Mutating a nanobody against a Blautia nucleotidyltransferase domain-containing protein

The target is a nucleotidyltransferase domain-containing protein from Blautia.

Target sequence, possibly a single domain of the protein: MSKLMQDLIEEYVEAIKKIYGSHVRQIILYGSYARGDFRPDSDVDIMILVDMSDLELKAYAQQLSYMTYDFNMDNDLDIKPIAKSEEMESLF

Starting nanobody, numbered sequentially rather than by an antibody scheme: QVQLQESGGGLVQAGGSLRLSCAASGNTAGIYRIGWYRQAPGKEREFVAAITLVGRTKYADSVKGRFTISRDNAKNTVYLQMNSLKPEDTAVYYCASGSQRYWGQGTQVTVSS

Predicted complex (target, then binder):
Amino acid sequence: MSKLMQDLIEEYVEAIKKIYGSHVRQIILYGSYARGDFRPDSDVDIMILVDMSDLELKAYAQQLSYMTYDFNMDNDLDIKPIAKSEEMESLF
Amino acid sequence: QVQLQESGGGLVQAGGSLRLSCAASGNTAGIYRIGWYRQAPGKEREFVAAITLVGRTKYADSVKGRFTISRDNAKNTVYLQMNSLKPEDTAVYYCASGSQRYWGQGTQVTVSS
């Protein structure tokens, strides 16, 4: 992965942290970028694990969508985020 | 819902300076990018400058070296410092979100020779 792409992904991660704050538990790159078989036109698949309920998570969906759209348009990227409620209860 | 409010426009002589402000309110946490655009009478609206949440900037060629965009995230405010103003900088200046879904009402900048 190029230095430019690494810097862009790092900037996107900072934007995620501004949206979710201290609720962010993990941000995971997956798909072709995780396997290392990506092409210049590949989607950038990102999973965001947040410490909140599914109901609370809905309140952030529009902010994530608007931010991602802007970032993709500005940088000619196709980031595909999925935010998931962390089910890491005390049971596990 | 985001609301954007410009301020700081006015009349200034060529060579002078102005600082515009764009204050954002409402559900602002997801706004990645804020940009300045301008529209002179009878012309299409054109890009001036933009700043991202982390401070990365872009400028139109016509303003590079003269205008500086900055951001105060604690105040949800973006600034456009305009130096060495020219009569051709005369326009209504608007701030907008990066997706251009939200626009301010505009502030007039008039540069006299």

All structures and binding outcomes described here are computed predictions, not measurements.

The first candidate carries R56V, which replaces a long, positively charged side chain in the binder's CDR2 with a short hydrophobic one. The starting nanobody has no reliable placement on the target, so Arg56 has no assignable contacts. The predicted effect is negative. The mutant is not placed reliably either, so contacts cannot explain the loss. The starting nanobody remains the parent sequence, the best design so far, from which the next candidate is made.

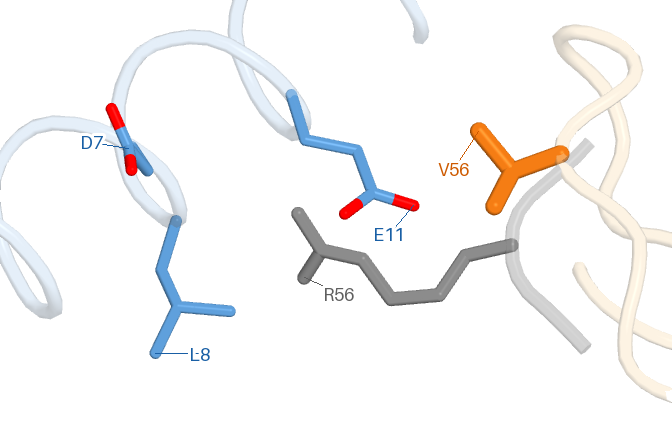
R56V near target Asp7, Leu8 and Glu11, with the old side chain in gray, the new one in orange and target residues in blue. Throughout, dashed lines are the polar contacts of just the one model drawn; some don't hold up in repeat predictions, and the text doesn't count them.

R101Y exchanges an arginine in CDR3, with no established partner, for an uncharged aromatic residue. The predicted effect is roughly neutral. The binding position stays uncertain, and Arg101 is retained.

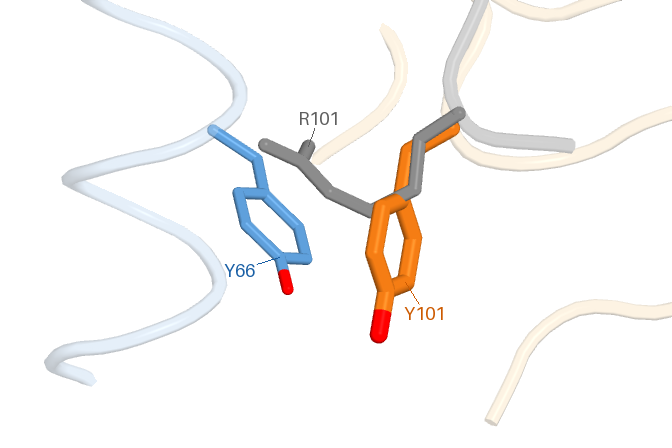
R101Y beside target Tyr66.

G30F puts a phenyl ring into CDR1 at Gly30, whose contacts are unknown. Relative to the parent sequence, the predicted effect is negative, and no dependable interface emerges. Glycine allows backbone shapes that other residues disfavor, so the loop may need that freedom.

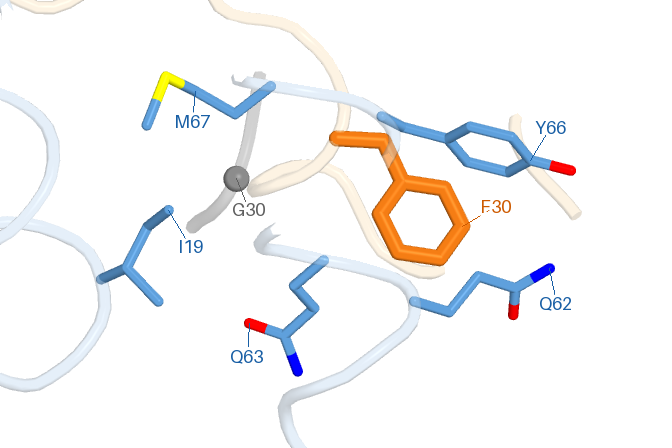
G30F with target Ile19, Gln62, Gln63, Tyr66 and Met67.

The next candidate combines G30T in CDR1 with T52N in CDR2, adding a branched side chain at one site and trading a hydroxyl for an amide at the other. Neither original residue has defined contacts. The pair has a negative predicted effect. The complex remains unresolved, and neither mutation can be singled out as the cause.

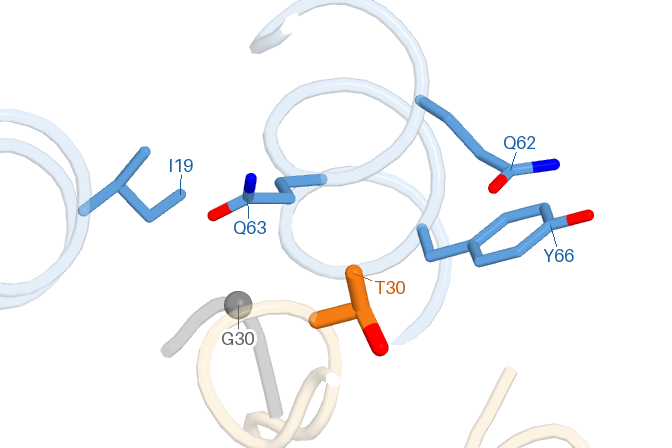
G30T with target Ile19, Gln62, Gln63 and Tyr66.

Y32K replaces the CDR1 tyrosine, which has no assigned partners, with a flexible, positively charged lysine. The effect is predicted to be negative. Lys32 cannot be located on the target with confidence, so either the lost ring or the added charge could be responsible.

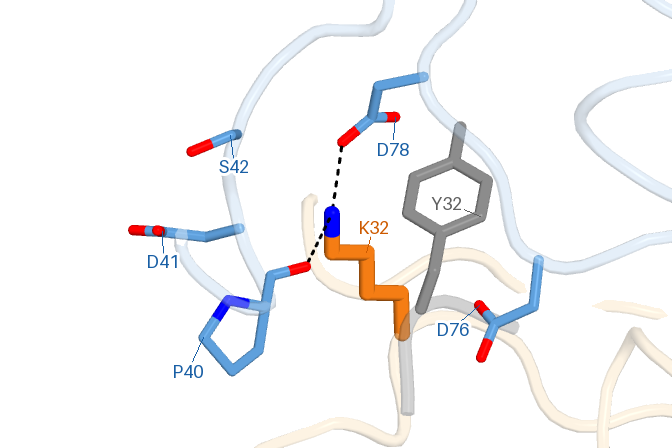
Y32K near target Pro40, Asp41, Ser42, Asp76 and Asp78, with the old binder laid onto the new pose.

A29P restricts the CDR1 backbone at Ala29, another residue without known contacts. This gives a negative predicted effect. Proline may distort the loop, though the modelled complex is too uncertain to show it.

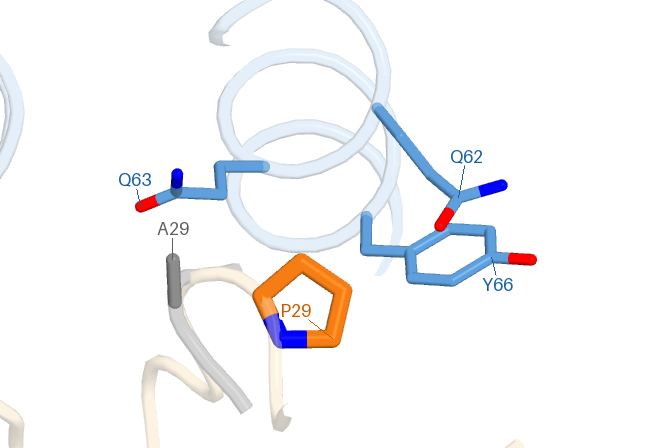
A29P near target Gln62, Gln63 and Tyr66, with the old binder superimposed on the new pose.

Y32D returns to the binder's Tyr32, its partners still undefined, and introduces a short acidic side chain. The predicted effect is negative, again without a trustworthy interface. Since both charges fare worse than tyrosine, the aromatic ring may be what matters here.

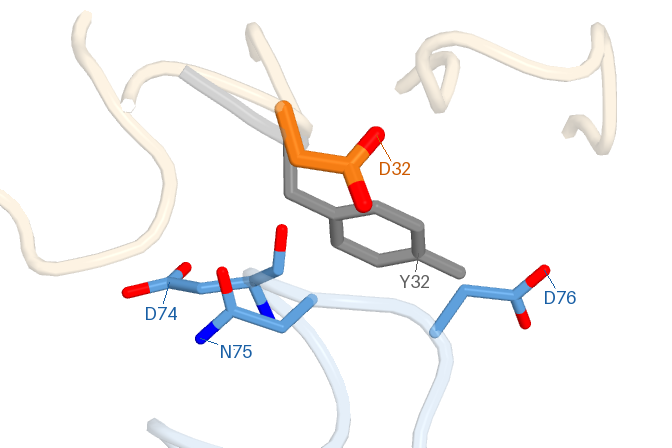
Y32D near target Asp74, Asn75 and Asp76, with the old binder laid onto the new pose.

G30Y and G98W together put large aromatic residues in place of glycines in CDR1 and CDR3, neither of which has established contacts. Their combined predicted effect is negative. Placement stays ambiguous, and although crowding or reduced loop flexibility is plausible, it cannot be traced to either site.

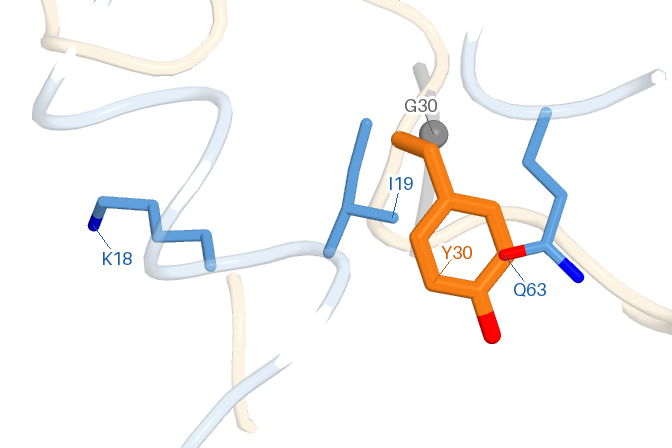
G30Y with target Lys18, Ile19 and Gln63.

N27H changes an amide to an imidazole ring early in CDR1, where the contacts of Asn27 are undetermined. The prediction shows a negative effect, with no reliable contacts to account for it. The parent sequence is still the starting nanobody.

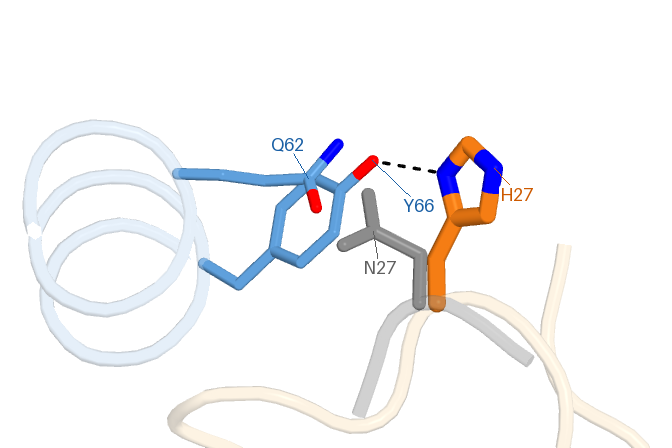
N27H near target Gln62 and Tyr66, with the old binder superimposed on the new pose.

S99H replaces a small CDR3 serine, also without defined partners, with a larger ring that can donate and accept hydrogen bonds. The predicted effect is strongly positive. The nanobody now takes a definite position against a helical surface of the target. His99 rests against target Asp70, Met73 and Asp74, with a hydrogen bond to Asp74 and a backbone hydrogen bond to Asp70. Histidine probably offers this acidic patch a reach and a packing surface that serine lacks. The S99H candidate becomes the parent sequence.

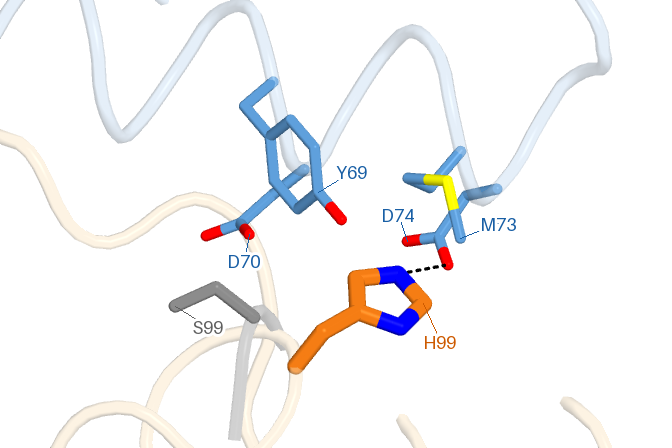
S99H with target Tyr69, Asp70, Met73 and Asp74.

G30I and R101L introduce aliphatic side chains into CDR1 and CDR3. In the parent sequence, Gly30 makes a backbone hydrogen bond to target Gln63, while Arg101 lies against target Tyr66 and forms a salt bridge with Asp70. The predicted effect is strongly negative, and the defined binding position disappears. Leucine cannot keep the salt bridge, and isoleucine may strain CDR1, but this candidate does not separate the two.

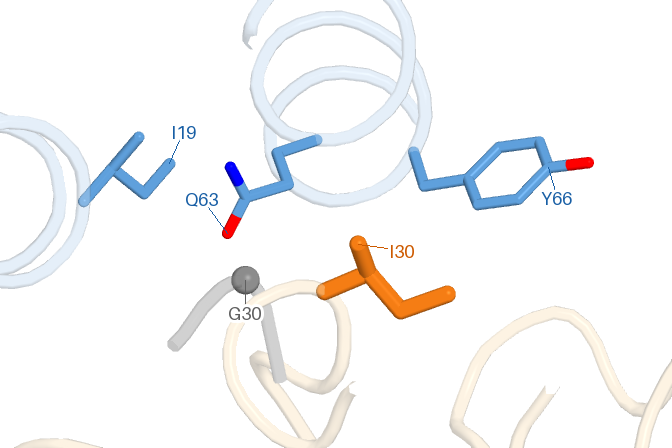
G30I with target Ile19, Gln63 and Tyr66.

I31R places a positive charge in CDR1, where Ile31 only grazes target Lys18. A large negative effect is predicted. The nanobody no longer settles convincingly on the target. Repulsion between Arg31 and target Lys18 is a possible reason, as is the loss of a hydrophobic residue that supports the loop.

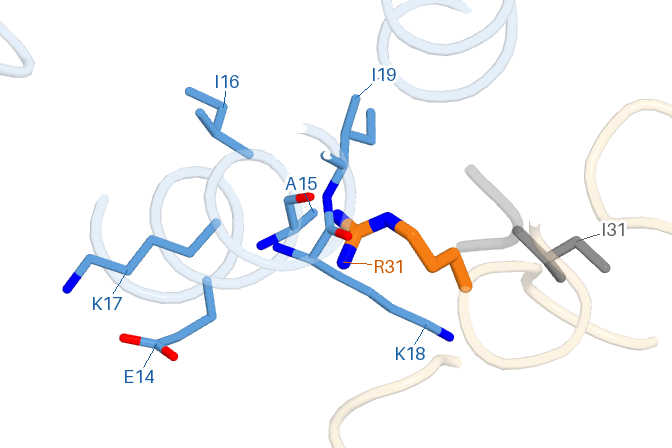
I31R near target residues Glu14 through Ile19, with the variant laid onto the earlier design's pose.

G98E and Y102F both alter CDR3, adding a carboxylate and removing a hydroxyl. Gly98 makes marginal contact with target Asp70, as Tyr102 does with target Tyr66. Together they have a strongly negative predicted effect, leaving the placement uncertain. Glu98 could repel target Asp70 or reshape the loop next to the binder's His99, although a contribution from Y102F cannot be excluded.

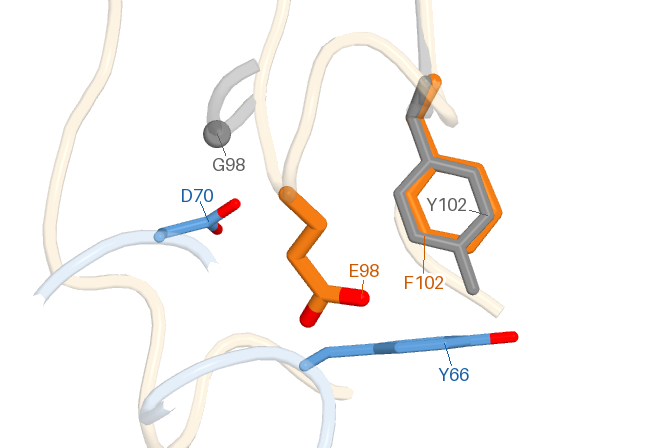
G98E and Y102F near target Tyr66 and Asp70, with the variant laid onto the earlier design's pose.

R33K in CDR1 and V54L in CDR2 are conservative mutations, made on a parent sequence that still carries only S99H. Arg33 forms a salt bridge with target Asp74, and Val54 sits against target Glu11. The predicted effect is positive. Lys33 keeps the salt bridge and also packs against Asp74. Leu54 spans target Glu10, Glu11 and Glu14 and makes a backbone hydrogen bond to Glu11.

Elsewhere, backbone hydrogen bonds appear from binder Thr28 to target Lys18 and from binder Leu53 to target Glu11, while binder Tyr32 trades contact with target Glu11 for Met67. The longer leucine may cover the nonpolar stems of the glutamates better, and lysine may fit more closely, but neither is tested alone. Both join S99H in the parent sequence.

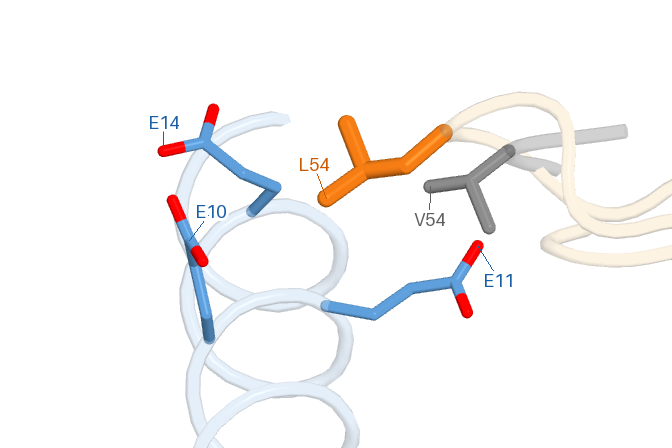
V54L with target Glu10, Glu11 and Glu14.

Y32W enlarges the aromatic side chain in CDR1. Tyr32 currently contacts target Met67, Asp70, Phe71 and Asp74, and is hydrogen bonded to Asp74. The predicted effect is positive and large. Trp32 lies against target Phe71, Asp74 and Asn75 and retains a hydrogen bond to Asp74. Binder Ala29 gains contact with target Ile19, and binder Arg56 gains packing and a salt bridge with target Asp7. The backbone hydrogen bonds from Gly30 to target Gln63 and from Leu53 to target Glu11 are lost, as is the earlier hydrogen bond from His99 to target Asp74.

The indole likely suits this site because it combines a broad aromatic face for Phe71 with a donor for Asp74. That reading fits the poorer results with lysine and aspartate, although those come from a different parent sequence. Y32W is carried forward.

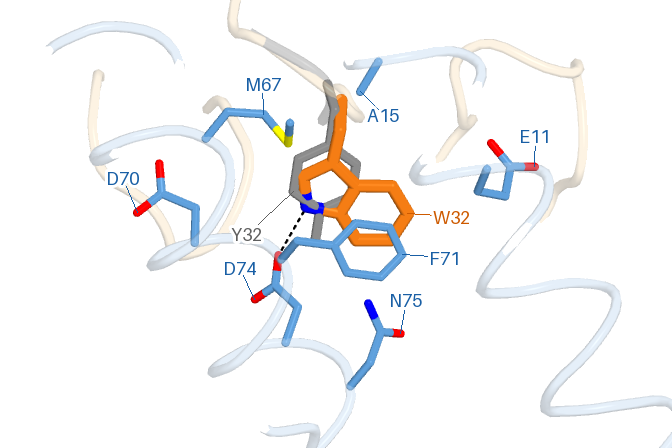
Y32W with target Glu11, Ala15, Met67, Asp70, Phe71, Asp74 and Asn75.

G30F is now made in the updated CDR1, where Gly30 lightly brushes target Ile19, Gln63 and Met67. Its predicted effect is strongly negative. Phe30 meets target Tyr66, but binder Lys33 loses its packing against target Asp74, and binder His99 loses contact with target Tyr69. The ring may alter the loop or shift the nanobody, gaining a local contact at the expense of more useful ones. Gly30 stays.

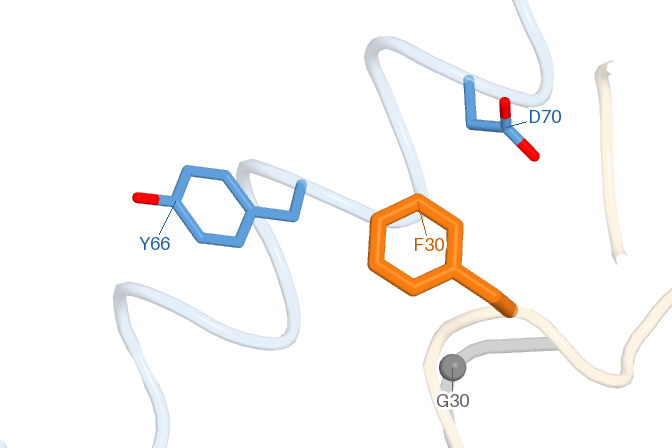
G30F near target Tyr66 and Asp70, with the old binder laid onto the new pose.

The best design overall carries Y32W, R33K, V54L and S99H. Compared with the starting nanobody, their combined predicted effect is strongly positive, and the interface is modelled with confidence.

Final sequence: QVQLQESGGGLVQAGGSLRLSCAASGNTAGIWKIGWYRQAPGKEREFVAAITLLGRTKYADSVKGRFTISRDNAKNTVYLQMNSLKPEDTAVYYCASGHQRYWGQGTQVTVSS

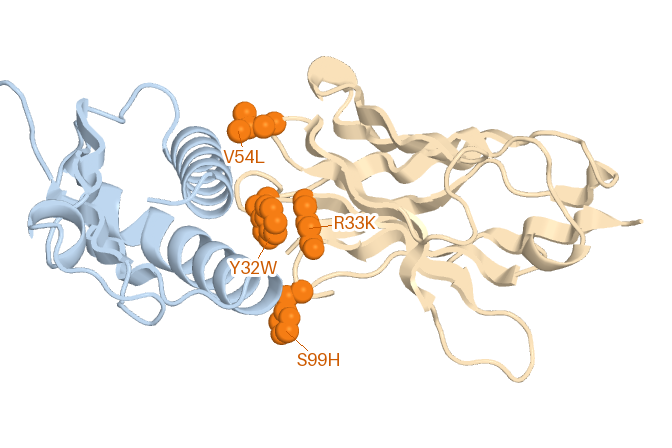
The whole final complex, with the target in pale blue, the binder in pale orange and the side chains that differ from the start as orange spheres.

The predictions favor a binder that meets this target's acidic helices with positive charges and hydrogen bond donors, supported by nonpolar packing. Around target Asp70, Phe71 and Asp74, the clearest preferences are histidine at binder position 99 and tryptophan at 32, each supported by a single mutation. In the final model, His99 contacts target Tyr69, Asp70 and Met73 and makes a backbone hydrogen bond to Asp74. Binder Lys33 and Arg101 supply salt bridges to target Asp74 and Asp70, respectively.

Along the target helix from Asp7 to Ile19, the favored CDR2 has Arg56 pairing with target Asp7, Glu10 and Glu11, and a small polar Thr52 hydrogen bonding to Glu11. Its Leu54 covers the nearby glutamates, and its Leu53 lies against target Glu14, Ala15 and Lys18. In CDR1, the small Ala29 fits against target Lys18 and Ile19, and Asn27 touches target Gln63.

The predictions also favor keeping glycine at binder position 30, since every candidate that replaces it fares worse, whether alone or in a pair. They disfavor lysine or aspartate at 32, arginine at 31 near target Lys18, proline at 29, histidine at 27 and valine at 56. Bulky or acidic residues at 98 and leucine at 101 also look unfavorable, though that evidence comes only from paired mutations.